Minibinder edits against a Chloroflexota dihydrofolate reductase

A phenylalanine on a target helix is the landmark of this site, with side chains from two binder helices gathered around it. The target is dihydrofolate reductase from Chloroflexota, and the binder is a helical miniprotein of 67 residues. All structures and outcomes here come from a structural model, so they are plausible predictions that no measurement has checked.

Target sequence: MSKVVYYVAASVDNFIADAEGKVDWLHEFGSNVDYGYETFYATLGAVIMGSKTYMDIFGFGVGWVYPNVESVVMTHRDLPRFPDAERLSFTQGDIGAVIADLKTRTDKDIWIVGGGDLAAQAISAGVLDEIQLAVMPVVLGRGTPLFAAFDGHRSLTLTAHTVFPDGVLMLTYTLTR

Starting binder: GVPPAERRRLVRLLRERIADRLSRNGASAGAASLMWNYRFLERLVERQYRYVRAAVARFLRERARRQ

That phenylalanine is target F60. Every edit is to the binder, and each mutant is built from and compared with the incumbent, the best design so far.

Mutant 1. R21N+Q48V is predicted to diminish binding sharply. In the incumbent, binder R21 on helix 1 lies against target G59 and F60 and hydrogen-bonds to the G59 backbone, while binder loop residue Q48 bonds to the backbone of target V62 and W64. Asparagine may be too short, and valine has no side-chain hydrogen bonding to offer. The mutant cannot be placed reliably, and neither edit is kept.

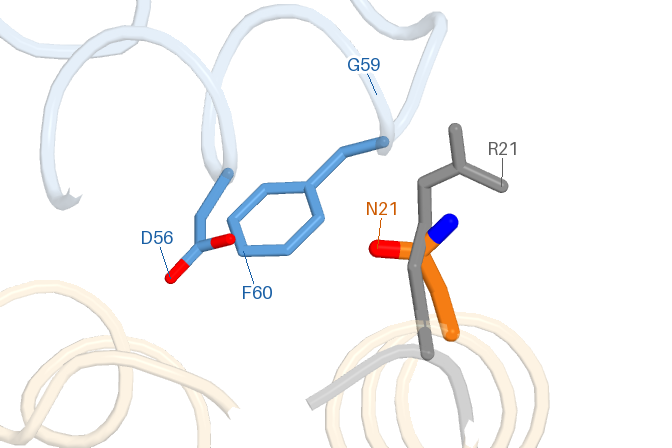
R21N near target D56, G59 and F60, with the old side chain gray, the new one orange and target residues blue. Each close-up shows one of several predicted models, with close polar atoms joined by dashes; only those that persist from model to model count as bonds in the text.

Mutant 2. With S23E+M35F, predicted binding is essentially unchanged. On helix 1, binder position 23 trades a hydrogen bond to target D24 for a salt bridge to target K22. On helix 2, binder M35 touches target V23, L26 and H27, whereas phenylalanine finds no lasting partner. Elsewhere, binder R21 and R39 gain salt bridges to target D56 and D34, while binder L22 and A32 lose some packing. Gains and losses may cancel, and the incumbent stays.

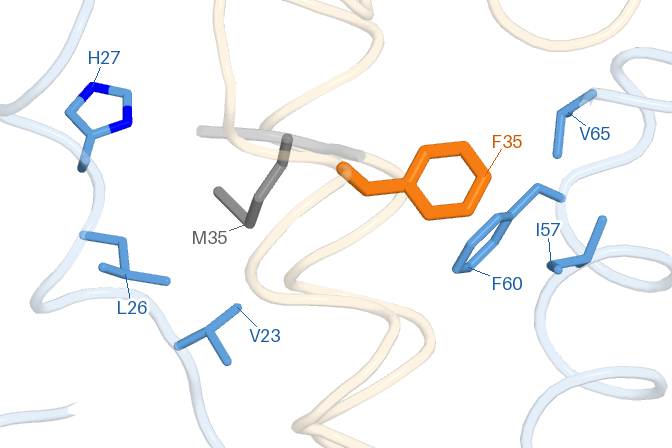
M35F with target V23, L26 and H27.

Mutant 3. Predicted binding is much weaker for S23T+N25L. In helix 1 of the incumbent, S23 meets target K22 and D24, and the backbone of binder N25 bonds to target K52. A branched threonine or a nonpolar leucine could disturb the end of this helix, but without a dependable pose that remains a guess.

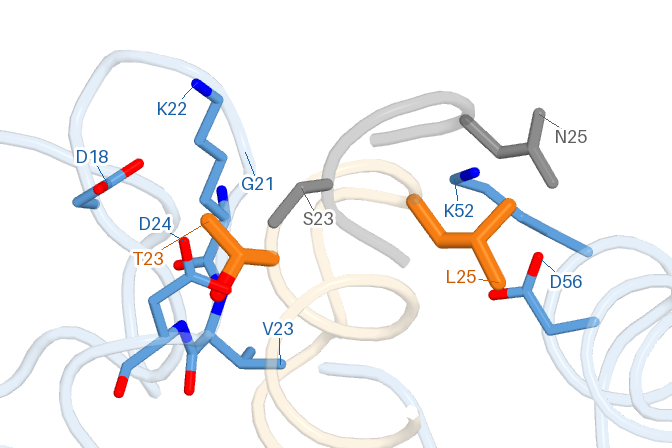
S23T+N25L laid onto the earlier pose, near target K22, D24 and K52.

Mutant 4. F40L+L44K leaves predicted binding greatly reduced. Both positions are on binder helix 3, where F40 rests against target Y37 and V65, and L44 against target V62 and V65. Removing a ring and introducing a charge probably suits this hydrophobic patch poorly, though the mutant's placement is uncertain.

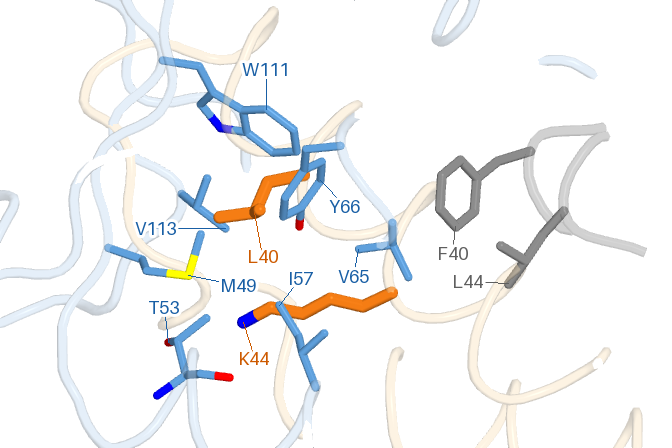
F40L+L44K overlaid on the earlier pose, with target V65, Y66 and W111.

Mutant 5. E16N+A27D is predicted to diminish binding severely. Binder E16, on helix 1, only grazes target H27. Binder loop residue A27 sits against target K22 and V23 and shares a backbone hydrogen bond with target G21. So close an approach may leave no room for a carboxylate, and no convincing complex emerges.

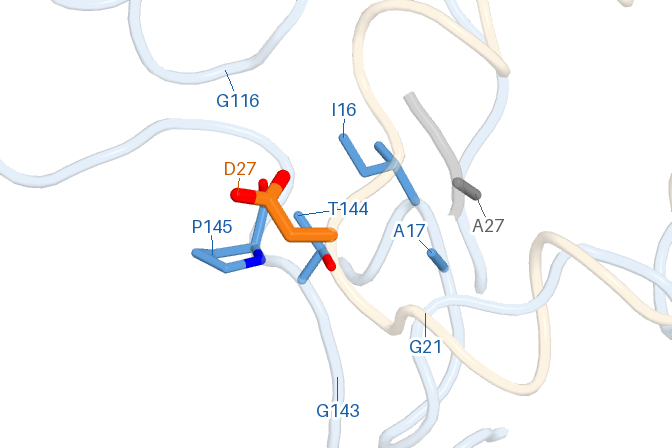
A27D superposed on the earlier pose, beside target I16, G21 and T144.

Mutant 6. For A27W+Y38Q, predicted binding is far weaker. Tryptophan brings bulk to the loop beside target G21. Glutamine removes the ring of binder Y38, which starts helix 3 and lies along target G30, S31 and N32. Either crowding or lost packing could be responsible, since the pose is unresolved.

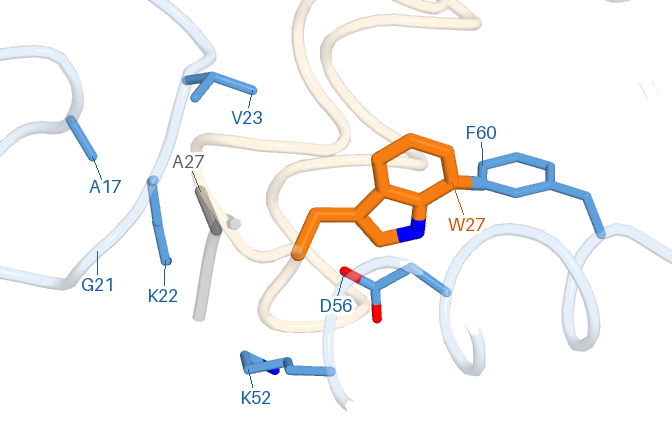
A27W among target G21, K22 and V23.

Mutant 7. Y38R+F40L greatly reduces predicted binding. Binder helix 3 loses both the ring beside the target G30–N32 loop and the ring against target Y37 and V65, and the model settles on no clear arrangement. F40L also appears in mutant 4, which suggests the phenylalanine matters, although it is never edited alone.

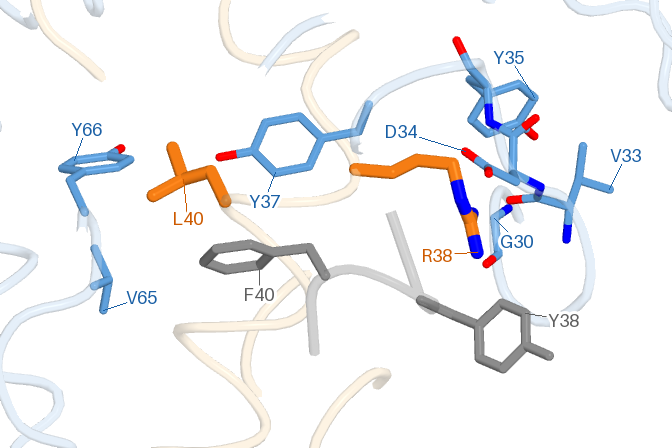
Y38R+F40L laid onto the earlier pose, with target G30, Y37 and V65.

Mutant 8. Predicted binding is sharply reduced by I18Y+R47Y. Binder I18 on helix 1 contacts target F60, and binder R47 on helix 3 leans on target P67. A broad, rigid ring may fit poorly in either place, but there is no trustworthy structure to show which.

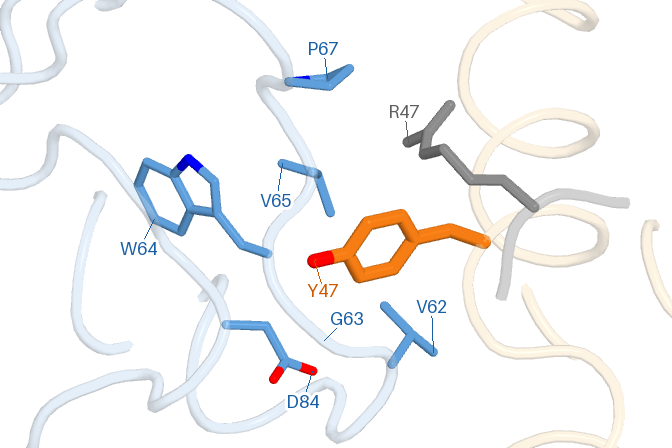
R47Y overlaid on the earlier pose, near target W64, P67 and D84.

Mutant 9. L14F+A29M gives much weaker predicted binding. Binder L14 on helix 1 is only marginally in contact with target V62, while binder A29 on helix 2 tucks against target I16. Both edits add volume, which might strain the binder's fold or hold helix 2 away from the target. The docking is uncertain.

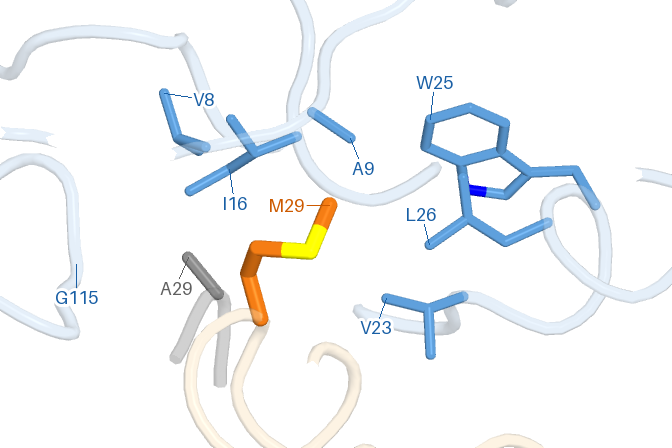
A29M with target I16, V23 and G115.

Mutant 10. A27Y+G30H is predicted to diminish binding greatly. Binder G30 on helix 2 just brushes target T53, Y66, V113 and G114. Light contact need not mean spare room, because glycine has no side chain. Histidine here, or tyrosine in the loop by target G21, may obstruct the fit, and no reliable pose results.

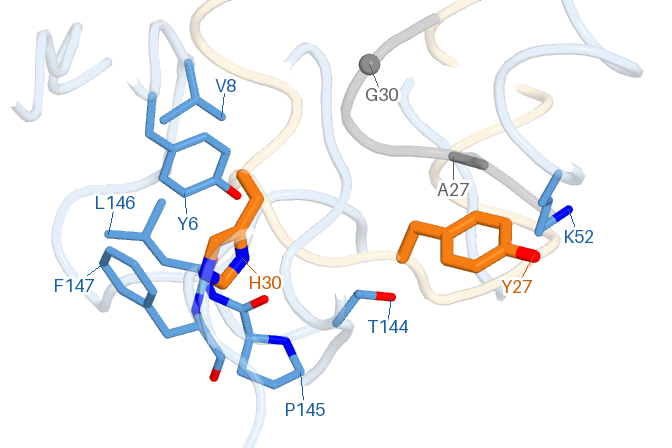
A27Y+G30H superposed on the earlier pose, with target V8, K52 and T144.

Mutant 11. With W36Y+Y51L, predicted binding is far weaker. Binder W36 reaches from helix 2 into a pocket lined by target Y7, A9, L26, Y35 and A134. Binder Y51 on helix 4 covers target V62 and G63. The smaller replacements probably bury less hydrophobic surface, though the mutant's own contacts cannot be read with confidence.

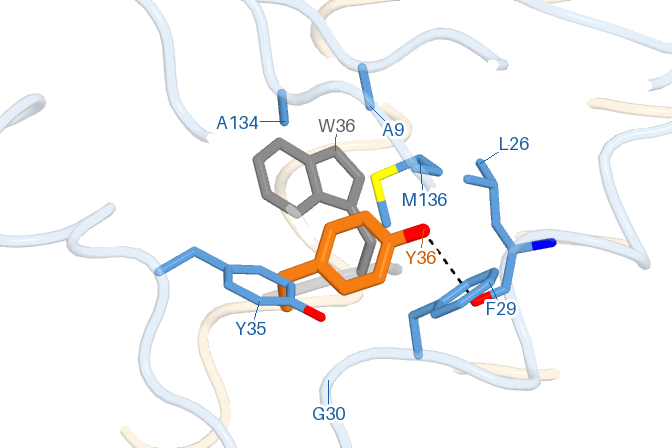
W36Y among target A9, L26, Y35 and A134.

Mutant 12. L22D+S23Q strongly reduces predicted binding. Binder L22 on helix 1 nestles against target V23, D56 and F60, so aspartate would put a negative charge beside hydrophobic groups and another acid. Glutamine may also forfeit the serine's bond to target D24. The model offers no firm placement to test either idea.

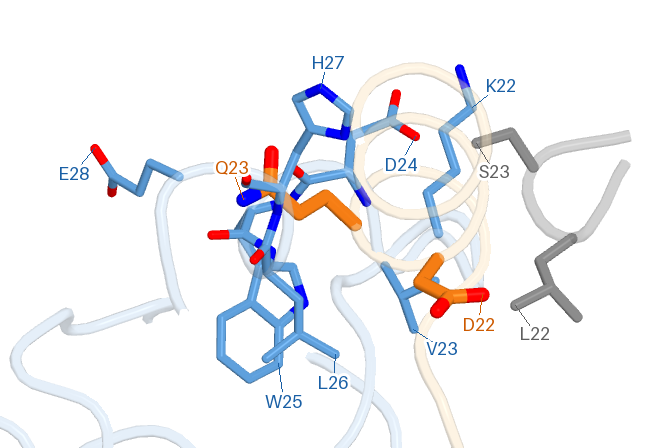
L22D+S23Q laid onto the earlier pose, beside target K22, V23 and D24.

Mutant 13. Predicted binding is much weaker with L14Q+S33Y. Binder L14 skims target V62, and binder S33 on helix 2 skims target Y66 and W111. These faint contacts do not explain the loss, and the mutant's pose is indeterminate. The starting design is still the incumbent.

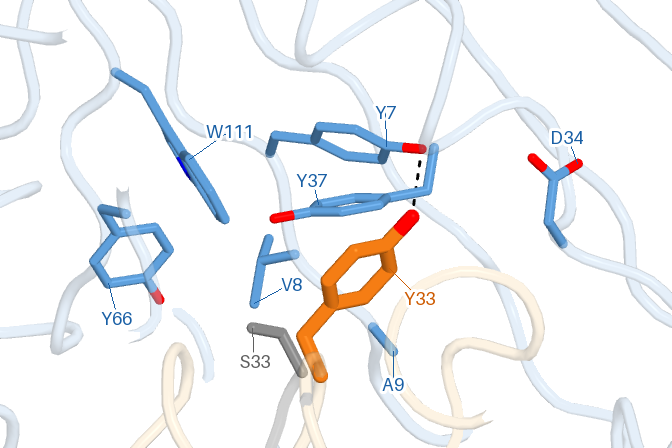
S33Y near target Y7, Y66 and W111.

Mutant 14. R21Y+A29S is predicted to boost binding. Binder Y21 gives up the arginine's hydrogen bond to the target G59 backbone but spreads across target D56, G59 and F60. Given the asparagine in mutant 1, broad packing may be what this position needs. Binder S29 retains the contact with target I16 and, unlike methionine in mutant 9, stays small. Binder R39 gains a salt bridge to target D34, although mutant 2 has that too without a net benefit. Neither edit can take sole credit, and both pass into the new incumbent.

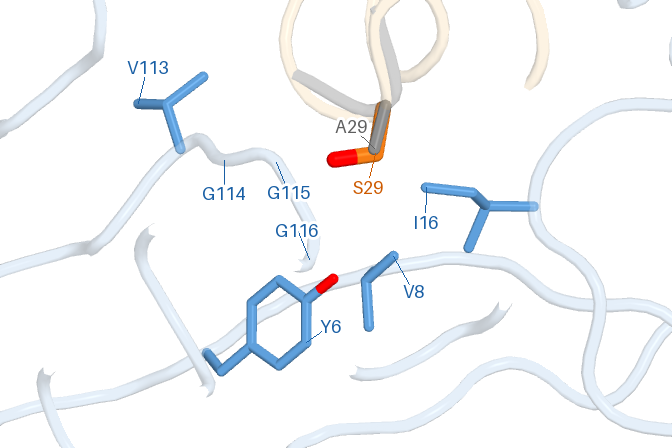
A29S with target I16, G114, G115 and G116.

Mutant 15. Predicted binding is improved by R17H+Y38E. On helix 1, binder H17 keeps the packing and backbone hydrogen bond with target F60 but drops the bond to target G59. Binder Y38, which by now rests only on target S31, becomes a glutamate that bonds to the target N32 backbone. A carboxylate suits an exposed backbone amide, though glutamine and arginine came with other edits and make no clean comparison. Elsewhere, binder Q48 gains a bond to target D84, binder L22 and A27 leave target V23, and binder S23 releases target D24. Both edits are carried forward, their separate contributions unknown.

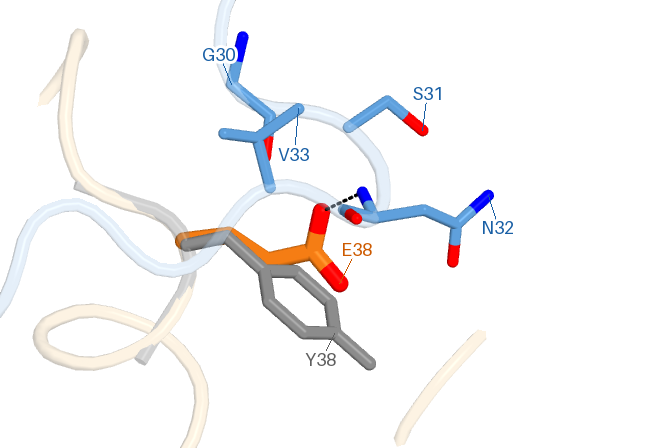
Y38E beside target G30, S31 and N32.

Mutant 16. E16R+N25M makes predicted binding far weaker. Binder R16 only grazes target H27 and S31, while binder M25 meets target F60 and the backbone bond to target K52 disappears. The binder shifts: its R15 gains packing with target S31, and its A19 with target D24 and L26. However, binder R15 loses its backbone partners at target L26 and F29, as does binder H17 at target F60. The added packing apparently cannot repay those hydrogen bonds, and the incumbent stands.

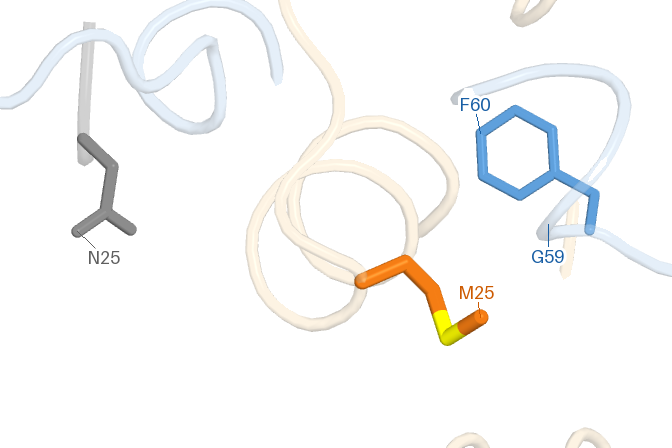
N25M near target G59 and F60, with the old binder laid onto the new pose.

The best design is mutant 15, carrying R17H+R21Y+A29S+Y38E. Its predicted binding is far stronger than that of the start, and its interface is modelled with confidence.

Final binder: GVPPAERRRLVRLLREHIADYLSRNGASSGAASLMWNERFLERLVERQYRYVRAAVARFLRERARRQ

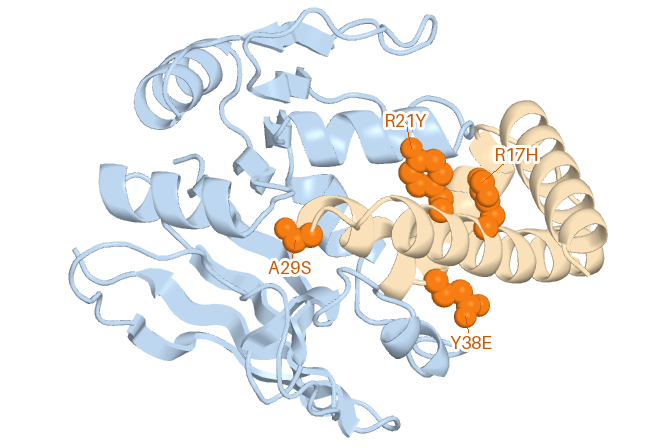
The final complex, with the target pale blue, the binder pale orange and side chains that differ from the start as orange spheres.

The predictions favor a binder that surrounds target F60 with hydrophobic I18, L22, A31 and L34 and the rings of H17 and Y21. They favor a large aromatic at binder position 36 for the pocket around target Y7 and L26, and nonpolar surface from binder F40, L44, Y51 and V52 over the target V62–Y66 loop. Polar groups complete the interface: binder R15, E38 and Q48 bond to target backbone, and binder R39 and R43 pair with target D34 and E38.

Binder positions 27, 29 and 30 appear to need small residues, with S29 reaching the target G116 backbone in the final model. Because all edits come in pairs, these preferences are inferences. The predictions argue against bulk at those small positions, charge at binder 22 or 44, smaller side chains at 36 or 40, and hydrophobic replacements for binder N25.